# Designing a minibinder for aspartate 1-decarboxylase

The target was aspartate 1-decarboxylase from the TACK group.

Target sequence: MPIVLRAKIHGAVVTRKNLEYEGSLTLGEDLLEASGIWPYERVEVYNINNGARFSTYVIKGEPGAVELNGAAARLGEVGDRLIIAAYECVSAPIKPRIVLVRDNKPYKVL

Starting binder: DVEAAIAALTPEERRELEESLARFLSEKGGPPSPQVVRNIARVVLSRLSDEYPGIRRLHRVASEEFDRIEAAEQ

Backbone model:
């Protein structure tokens, strides 16, 4: 069965790096609600500024938070823009939920 | 006009903006690109807009200017 894009958050700006934390990506709760991504869900992260690509899990943060934790903190800097993508194994085609971000808030859901 | 909106900030608003920008920029590992500066500025201005009316006006004006700059870069 194909693995397809289920949800994408496009343009989140890194607000903090926490090298001493366990590896994860903190995302503001408003971005999680808009995208339908769950806390602790595995995501693929693409750094627009430096081209880095990595997998991690999401933890819930306050609105506006986008934080690189643990080893992920070596893969970006504060101010970098990220794409965060969640995938799903499906038996039929689905329409992904794509959230465009402005000022670290959900701006438009496609 | 961005410069006019900056000039209109109260001393408290200017201090809060400067402290917030410095906090975010102090975590950078080197001189930021103009695009990174704009990314940080958008987020900082947005965060402070709920409490500080002068910063809310600056956020609107700066966002319009940033949008124009970024459109020209494409």
């Amino acid at each position: 069965m194909p693995i397809v894009l289920r949800a994408k958050i496009h343009g989140a700006v890194v607000t903090r790096k926490n090298l001493e934390y366990e590896g994860s990506l903190t995302l503001g709760e408003d971005l999680l609600e808009a995208s339908g991504i769950w806390p602790y869900e595995r995501v693929e992260v693409y750094n627009i500024n430096n081209g880095a690509r990595f997998s991690t899990y999401v933890i819930k943060g306050e609105p506006g938070a986008v934080e690189l934790n643990g080893a992920a903190a070596r893969l970006g800097e504060v101010g970098d823009r990220l794409i965060i993508a969640a995938y799903e194994c499906v038996s039929a085609p689905i329409k992904p939920r794509i959230v465009l971000v402005r000022d670290n808030k959900p701006y438009k859901v496609l | 006009d961005v410069e006019a909106a900056i000039a209109a900030l109260t001393p408290e608003e200017r201090r809060e903006l400067e402290e917030s920008l410095a906090r975010f920029l102090s975590e950078k590992g080197g001189p930021p690109s103009p695009q990174v500066v704009r990314n940080i500025a958008r987020v900082v201005l947005s965060r402070l807009s709920d409490e500080y009316p002068g910063i809310r006006r600056l956020h609107r004006v700066a966002s319009e200017e940033f949008d124009r700059i970024e459109a020209a870069e494409q």

All structures and outcomes here come from computed predictions, not from measurements.

Step 1. F24->T + R47->Y was made on the starting binder, the first template (the best design so far). Binder F24, in helix 2, lay against target T15 and V78, while R47, in helix 3, grazed target T15, G64 and A65. The pair was predicted to be highly detrimental to binding. The variant could not be placed confidently on the target, so the cause was unclear.

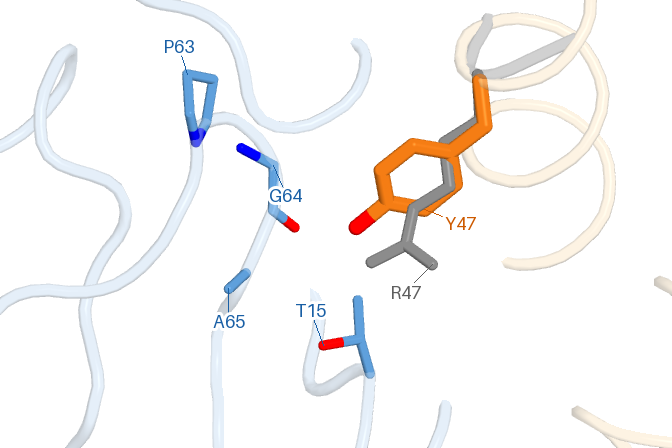
R47->Y laid onto the template's pose, with the old side chain gray, the new one orange and target T15, P63, G64 and A65 blue. Here and below, any dashes link polar atoms that lie close in one sampled model; the description keeps to bonds found in a majority of the models.

Step 2. G29->R + R42->Q + D67->N changed a loop glycine that brushed target E77, an arginine close to the like charge of target R102, and a helix 4 aspartate salt-bridged to R102. In the model, these substitutions strongly disfavored binding. No reliable pose emerged. Neutral asparagine cannot form a salt bridge, which may have contributed.

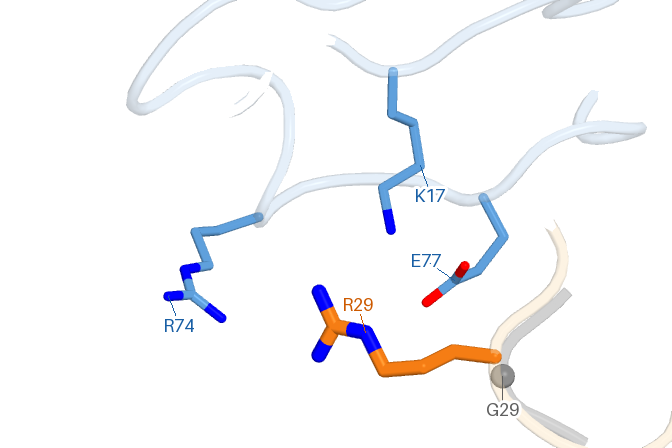
G29->R beside target K17, R74 and E77.

Step 3. In R42->P + H59->Q + S63->L, binder R42 and S63 had sat near target R102, and H59, in helix 4, had hydrogen-bonded to target D103. The expected effect on binding was a large reduction. There was no dependable complex to inspect, but proline could have distorted helix 3, and glutamine may have been a poor stand-in for histidine.

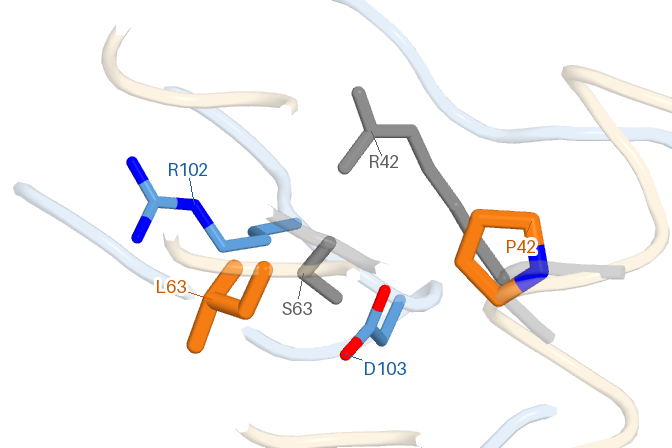
R42->P and S63->L with target R102 and D103.

Step 4. N39->R + V43->L altered helix 3. Binder N39 had rested on target V13 and R81 and hydrogen-bonded to the G79 backbone, while V43 had touched target V13 and N104. The pair was predicted to harm binding severely, and the binder's placement became uncertain. Both larger side chains may have crowded the surface, and arginine could have repelled target R81.

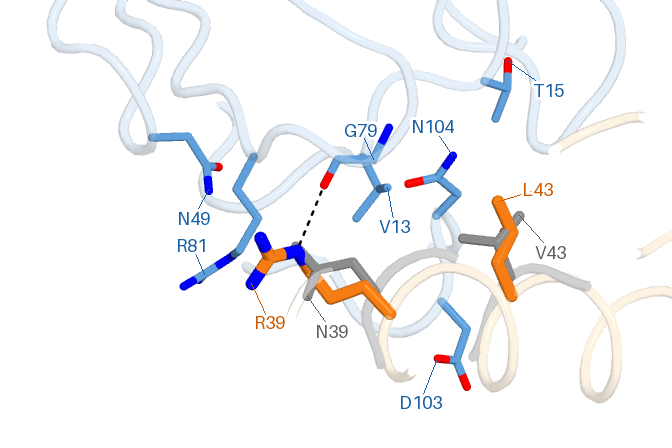
N39->R and V43->L among target V13, G79, R81 and N104.

Step 5. R42->M + S46->A removed the positive charge near target R102 and the hydroxyl of a helix 3 serine, which had leaned on target D103 and hydrogen-bonded to K105. Applied to the template, this heavily disfavored modelled binding. No trustworthy pose resulted, and the old contacts did not reveal which substitution was responsible.

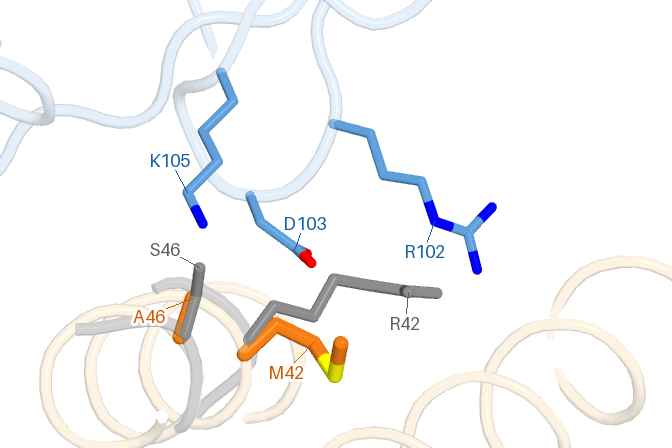
R42->M and S46->A overlaid on the template's pose, near target R102, D103 and K105.

Step 6. F24->L + K28->N replaced the ring lying on target T15 and V78 and a loop lysine resting against target E77. The variant improved predicted binding and became the template. Binder L24 kept the V78 contact, N28 hydrogen-bonded to the V78 backbone, and V43 gained contact with target D103. The new bond plausibly anchored the loop, though neither substitution was tested alone.

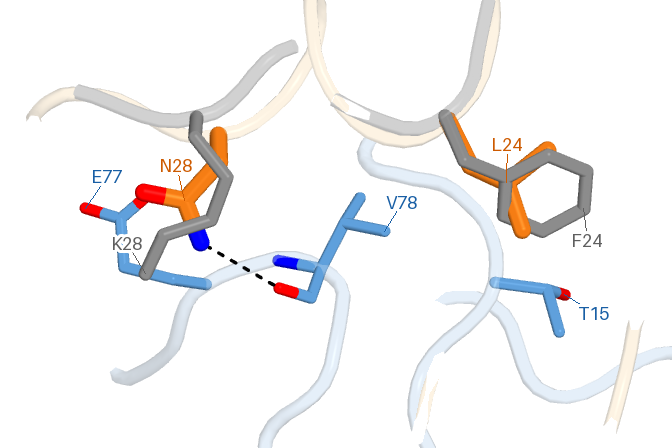
F24->L and K28->N with target T15, E77 and V78.

Step 7. L24->I + G29->N changed the leucine on target V78 and the glycine whose backbone now hydrogen-bonded to target E77. This was predicted to be detrimental to binding. Binder I24 still met V78, but N29 only skimmed target K17 and E77. Binder E27 gained a backbone hydrogen bond to K17, and N28 settled against V78, apparently without making up the loss. Glycine's flexibility may have helped the loop reach E77.

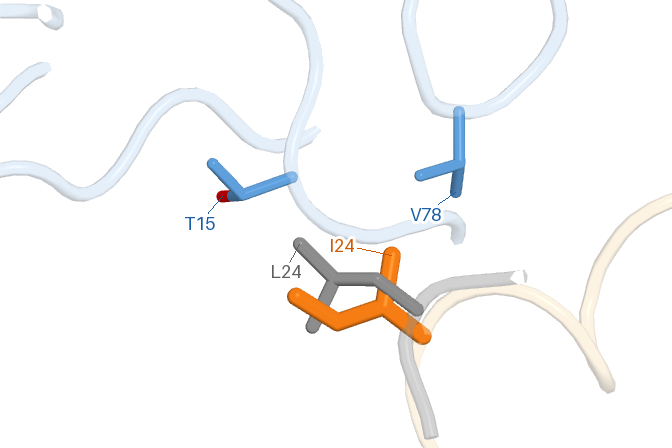
L24->I next to target T15 and V78.

Step 8. L24->F + S46->N + H59->A involved the leucine on target V78, the serine contacting target D103 and K105, and the histidine bonded to D103. Together they strongly disfavored computed binding. Binder F24 regained target T15, and N46 hydrogen-bonded to K105 and the D103 backbone. However, A59 made no lasting contact, and binder V43 lost touch with D103. Losing the histidine's bond was a plausible cause, although the restored ring could also have counted.

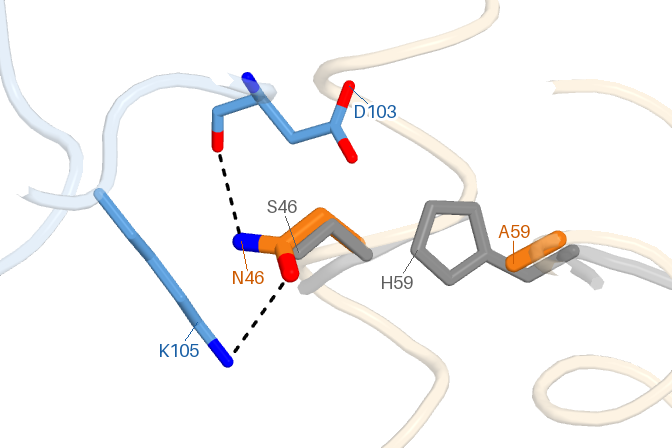
S46->N and H59->A with target D103 and K105.

Step 9. N28->Q + R42->E lengthened the amide bonded to the target V78 backbone and reversed the charge near target R102. Relative to the template, the variant reduced predicted binding. Binder Q28 kept its bond, while E42 formed a salt bridge with target R81 and met target D103, hydrogen-bonding to its backbone. Binder N39 traded packing on R81 for a hydrogen bond, G29 lost its bond to target E77, and V43 lost D103. Those losses, and the new pairing of negative charges at D103, may have outweighed the salt bridge.

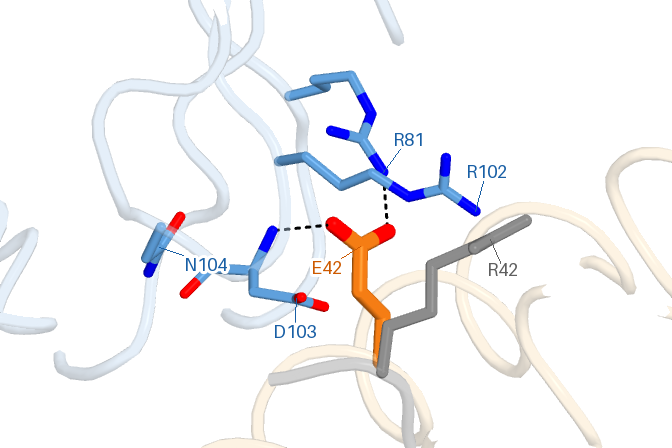
R42->E among target R81, R102, D103 and N104.

Step 10. V43->G + S46->F removed the side chain nestled against target V13, D103 and N104, and put a ring where serine had met D103 and K105. The pair was predicted to be very damaging to binding, and no convincing complex formed. Glycine probably left a gap and loosened the helix, while phenylalanine may have been too bulky for its charged surroundings.

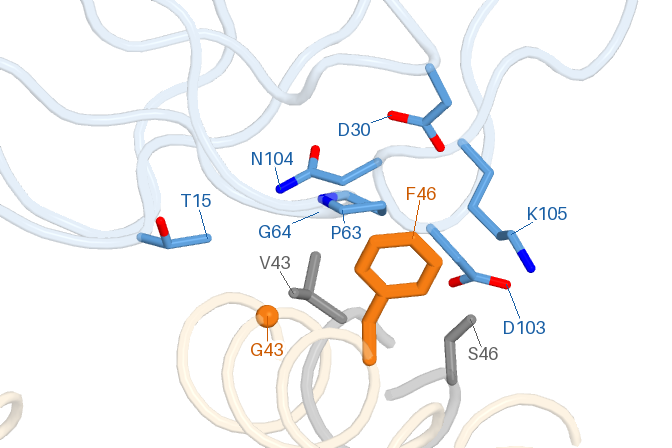
V43->G and S46->F near target T15, D103, N104 and K105.

Step 11. V36->T + N39->Q changed two helix 3 residues at target G79: the valine had lain on it, and the asparagine had bonded to its backbone while touching target V13 and R81. These substitutions sharply disfavored binding in the model. Both new residues made only glancing contact. Binder S46 rearranged its hydrogen bonds and D50 gained a salt bridge to target K105, evidently too little to compensate. The fit around G79 seemed sensitive to small changes in length or polarity.

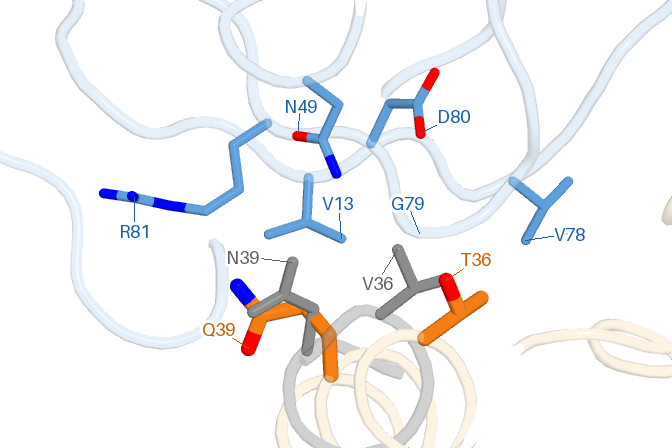
V36->T and N39->Q with target V13, V78, G79 and R81.

Step 12. V43->E + S46->K + D67->E put charges in place of the valine on target V13, D103 and N104 and the serine bonded to target K105, and lengthened the acid paired with target R102. Predicted binding fell steeply, with no credible pose. Repulsion of binder E43 by D103, or of binder K46 by K105, could explain it.

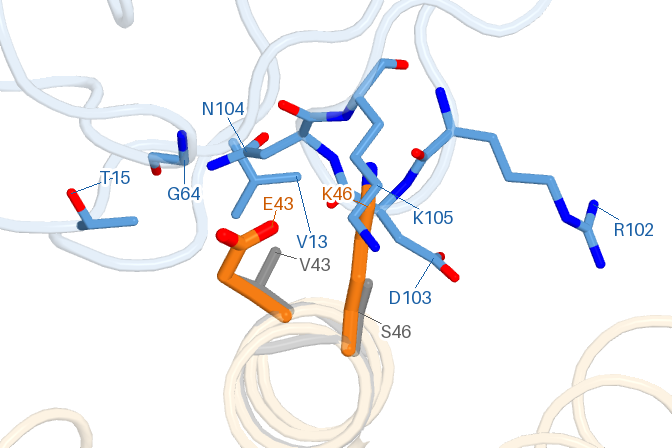
V43->E and S46->K laid onto the template's pose, near target V13, D103, N104 and K105.

Step 13. G29->N + D67->Y replaced the glycine bonded through its backbone to target E77 and the aspartate bridging to target R102. This was expected to be detrimental to binding. Binder N29 hydrogen-bonded to E77 and E27 gained hydrogen bonding with target K17, but Y67 found no stable partner and R42 no longer sat near R102. The missing salt bridge probably mattered, though the loop change may have shared the blame.

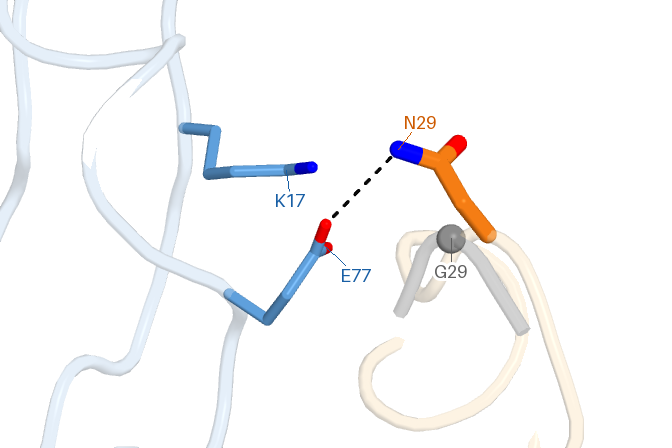
G29->N beside target K17 and E77.

Step 14. L24->A + N28->R + S46->A changed the leucine on target V78, the asparagine bonded to that residue's backbone, and the serine at target D103 and K105. The combination favored predicted binding and became the template. Binder R28 kept the backbone bond, lay along target E77 and V78, and added a salt bridge to target D80. Binder A24 only grazed V78, and A46 stayed on D103 without the K105 bond. Arginine's reach and charge likely suited this acidic patch, but its contribution was not isolated.

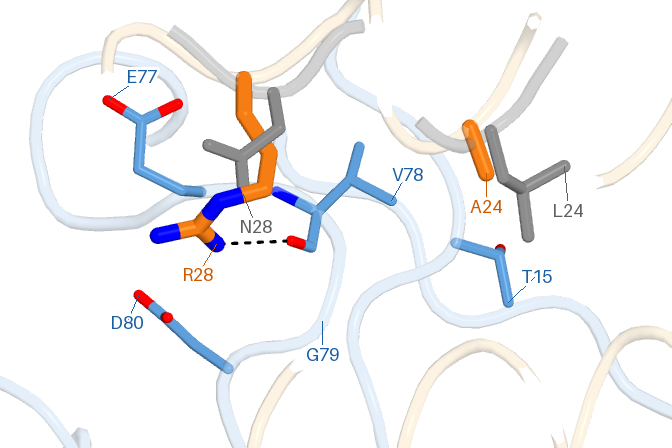
L24->A and N28->R with target T15, E77, V78 and D80.

Step 15. V43->G + H59->Y removed the valine contacting target V13, D103 and N104 and enlarged the ring that had hydrogen-bonded to D103. The computed result was a large drop in binding. The pose was unreliable, but both substitutions could have weakened the hold around D103.

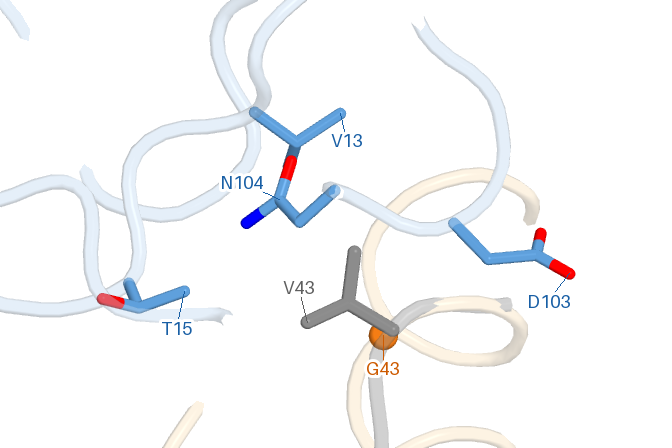
V43->G overlaid on the template's pose, with target V13, T15, D103 and N104.

Step 16. A24->I + V43->T enlarged the alanine skimming target V78 and swapped a methyl for a hydroxyl on the valine facing target V13, D103 and N104. The pair was predicted to be highly detrimental to binding. Binder I24 made firmer contact with V78, but T43 only brushed target V13, T15 and N104. Binder N39 also lost its packing on target R81, as did I40 on V78. Since threonine is close to valine in shape, polarity may have been the problem, or isoleucine may have shifted the helices.

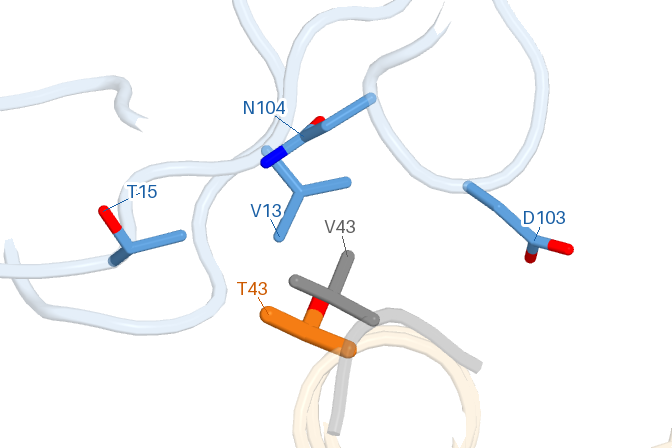
V43->T among target V13, T15, D103 and N104.

Step 17. R28->Y + V36->Q + V43->F replaced the arginine spanning target E77, V78 and D80, the valine on target G79, and the valine on target V13, D103 and N104. Applied to the template, this strongly disfavored modelled binding and left no well-defined pose. Tyrosine could not have kept the salt bridge, and the larger helix 3 residues may not have fitted.

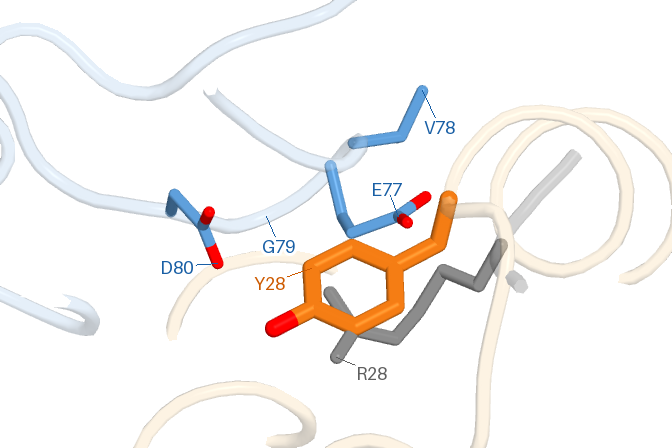
R28->Y laid onto the template's pose, beside target E77, V78, G79 and D80.

The best design overall came from step 14. It differed from the start by F24->A + K28->R + S46->A and was predicted to bind far better, with a confidently modelled interface.

Final binder: DVEAAIAALTPEERRELEESLARALSERGGPPSPQVVRNIARVVLARLSDEYPGIRRLHRVASEEFDRIEAAEQ

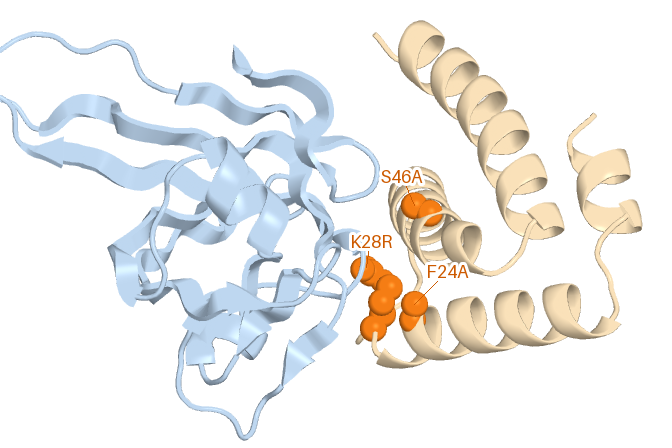
The whole final complex, with the target pale blue, the binder pale orange and the side chains that differ from the start as orange spheres.

The predictions favor a binder whose loop grips the target stretch from E77 to D80. That means a long, positive side chain at binder position 28, able to reach both the V78 backbone and D80, with glycine at 29. Along helix 3, they favor compact hydrophobic residues at 36 and 43, against target G79 and V13 respectively, and a short amide at 39 to bond with the G79 backbone. Binder E27 and I40 also rested on target V78 but were never varied. In helix 4, the favored residues are histidine at 59 for target D103 and aspartate at 67 for target R102. Alanine is enough at binder positions 24 and 46.

The predictions argue most consistently against replacing binder V43, since every variant with a smaller, larger, polar or charged residue there fared far worse. They also discourage trading away the bonds made by binder N39, H59 or D67 for new contacts elsewhere, and no variant that replaced binder R42 helped, despite its like-charged neighbor. Because substitutions always came in groups, each of these single-position preferences remains an inference.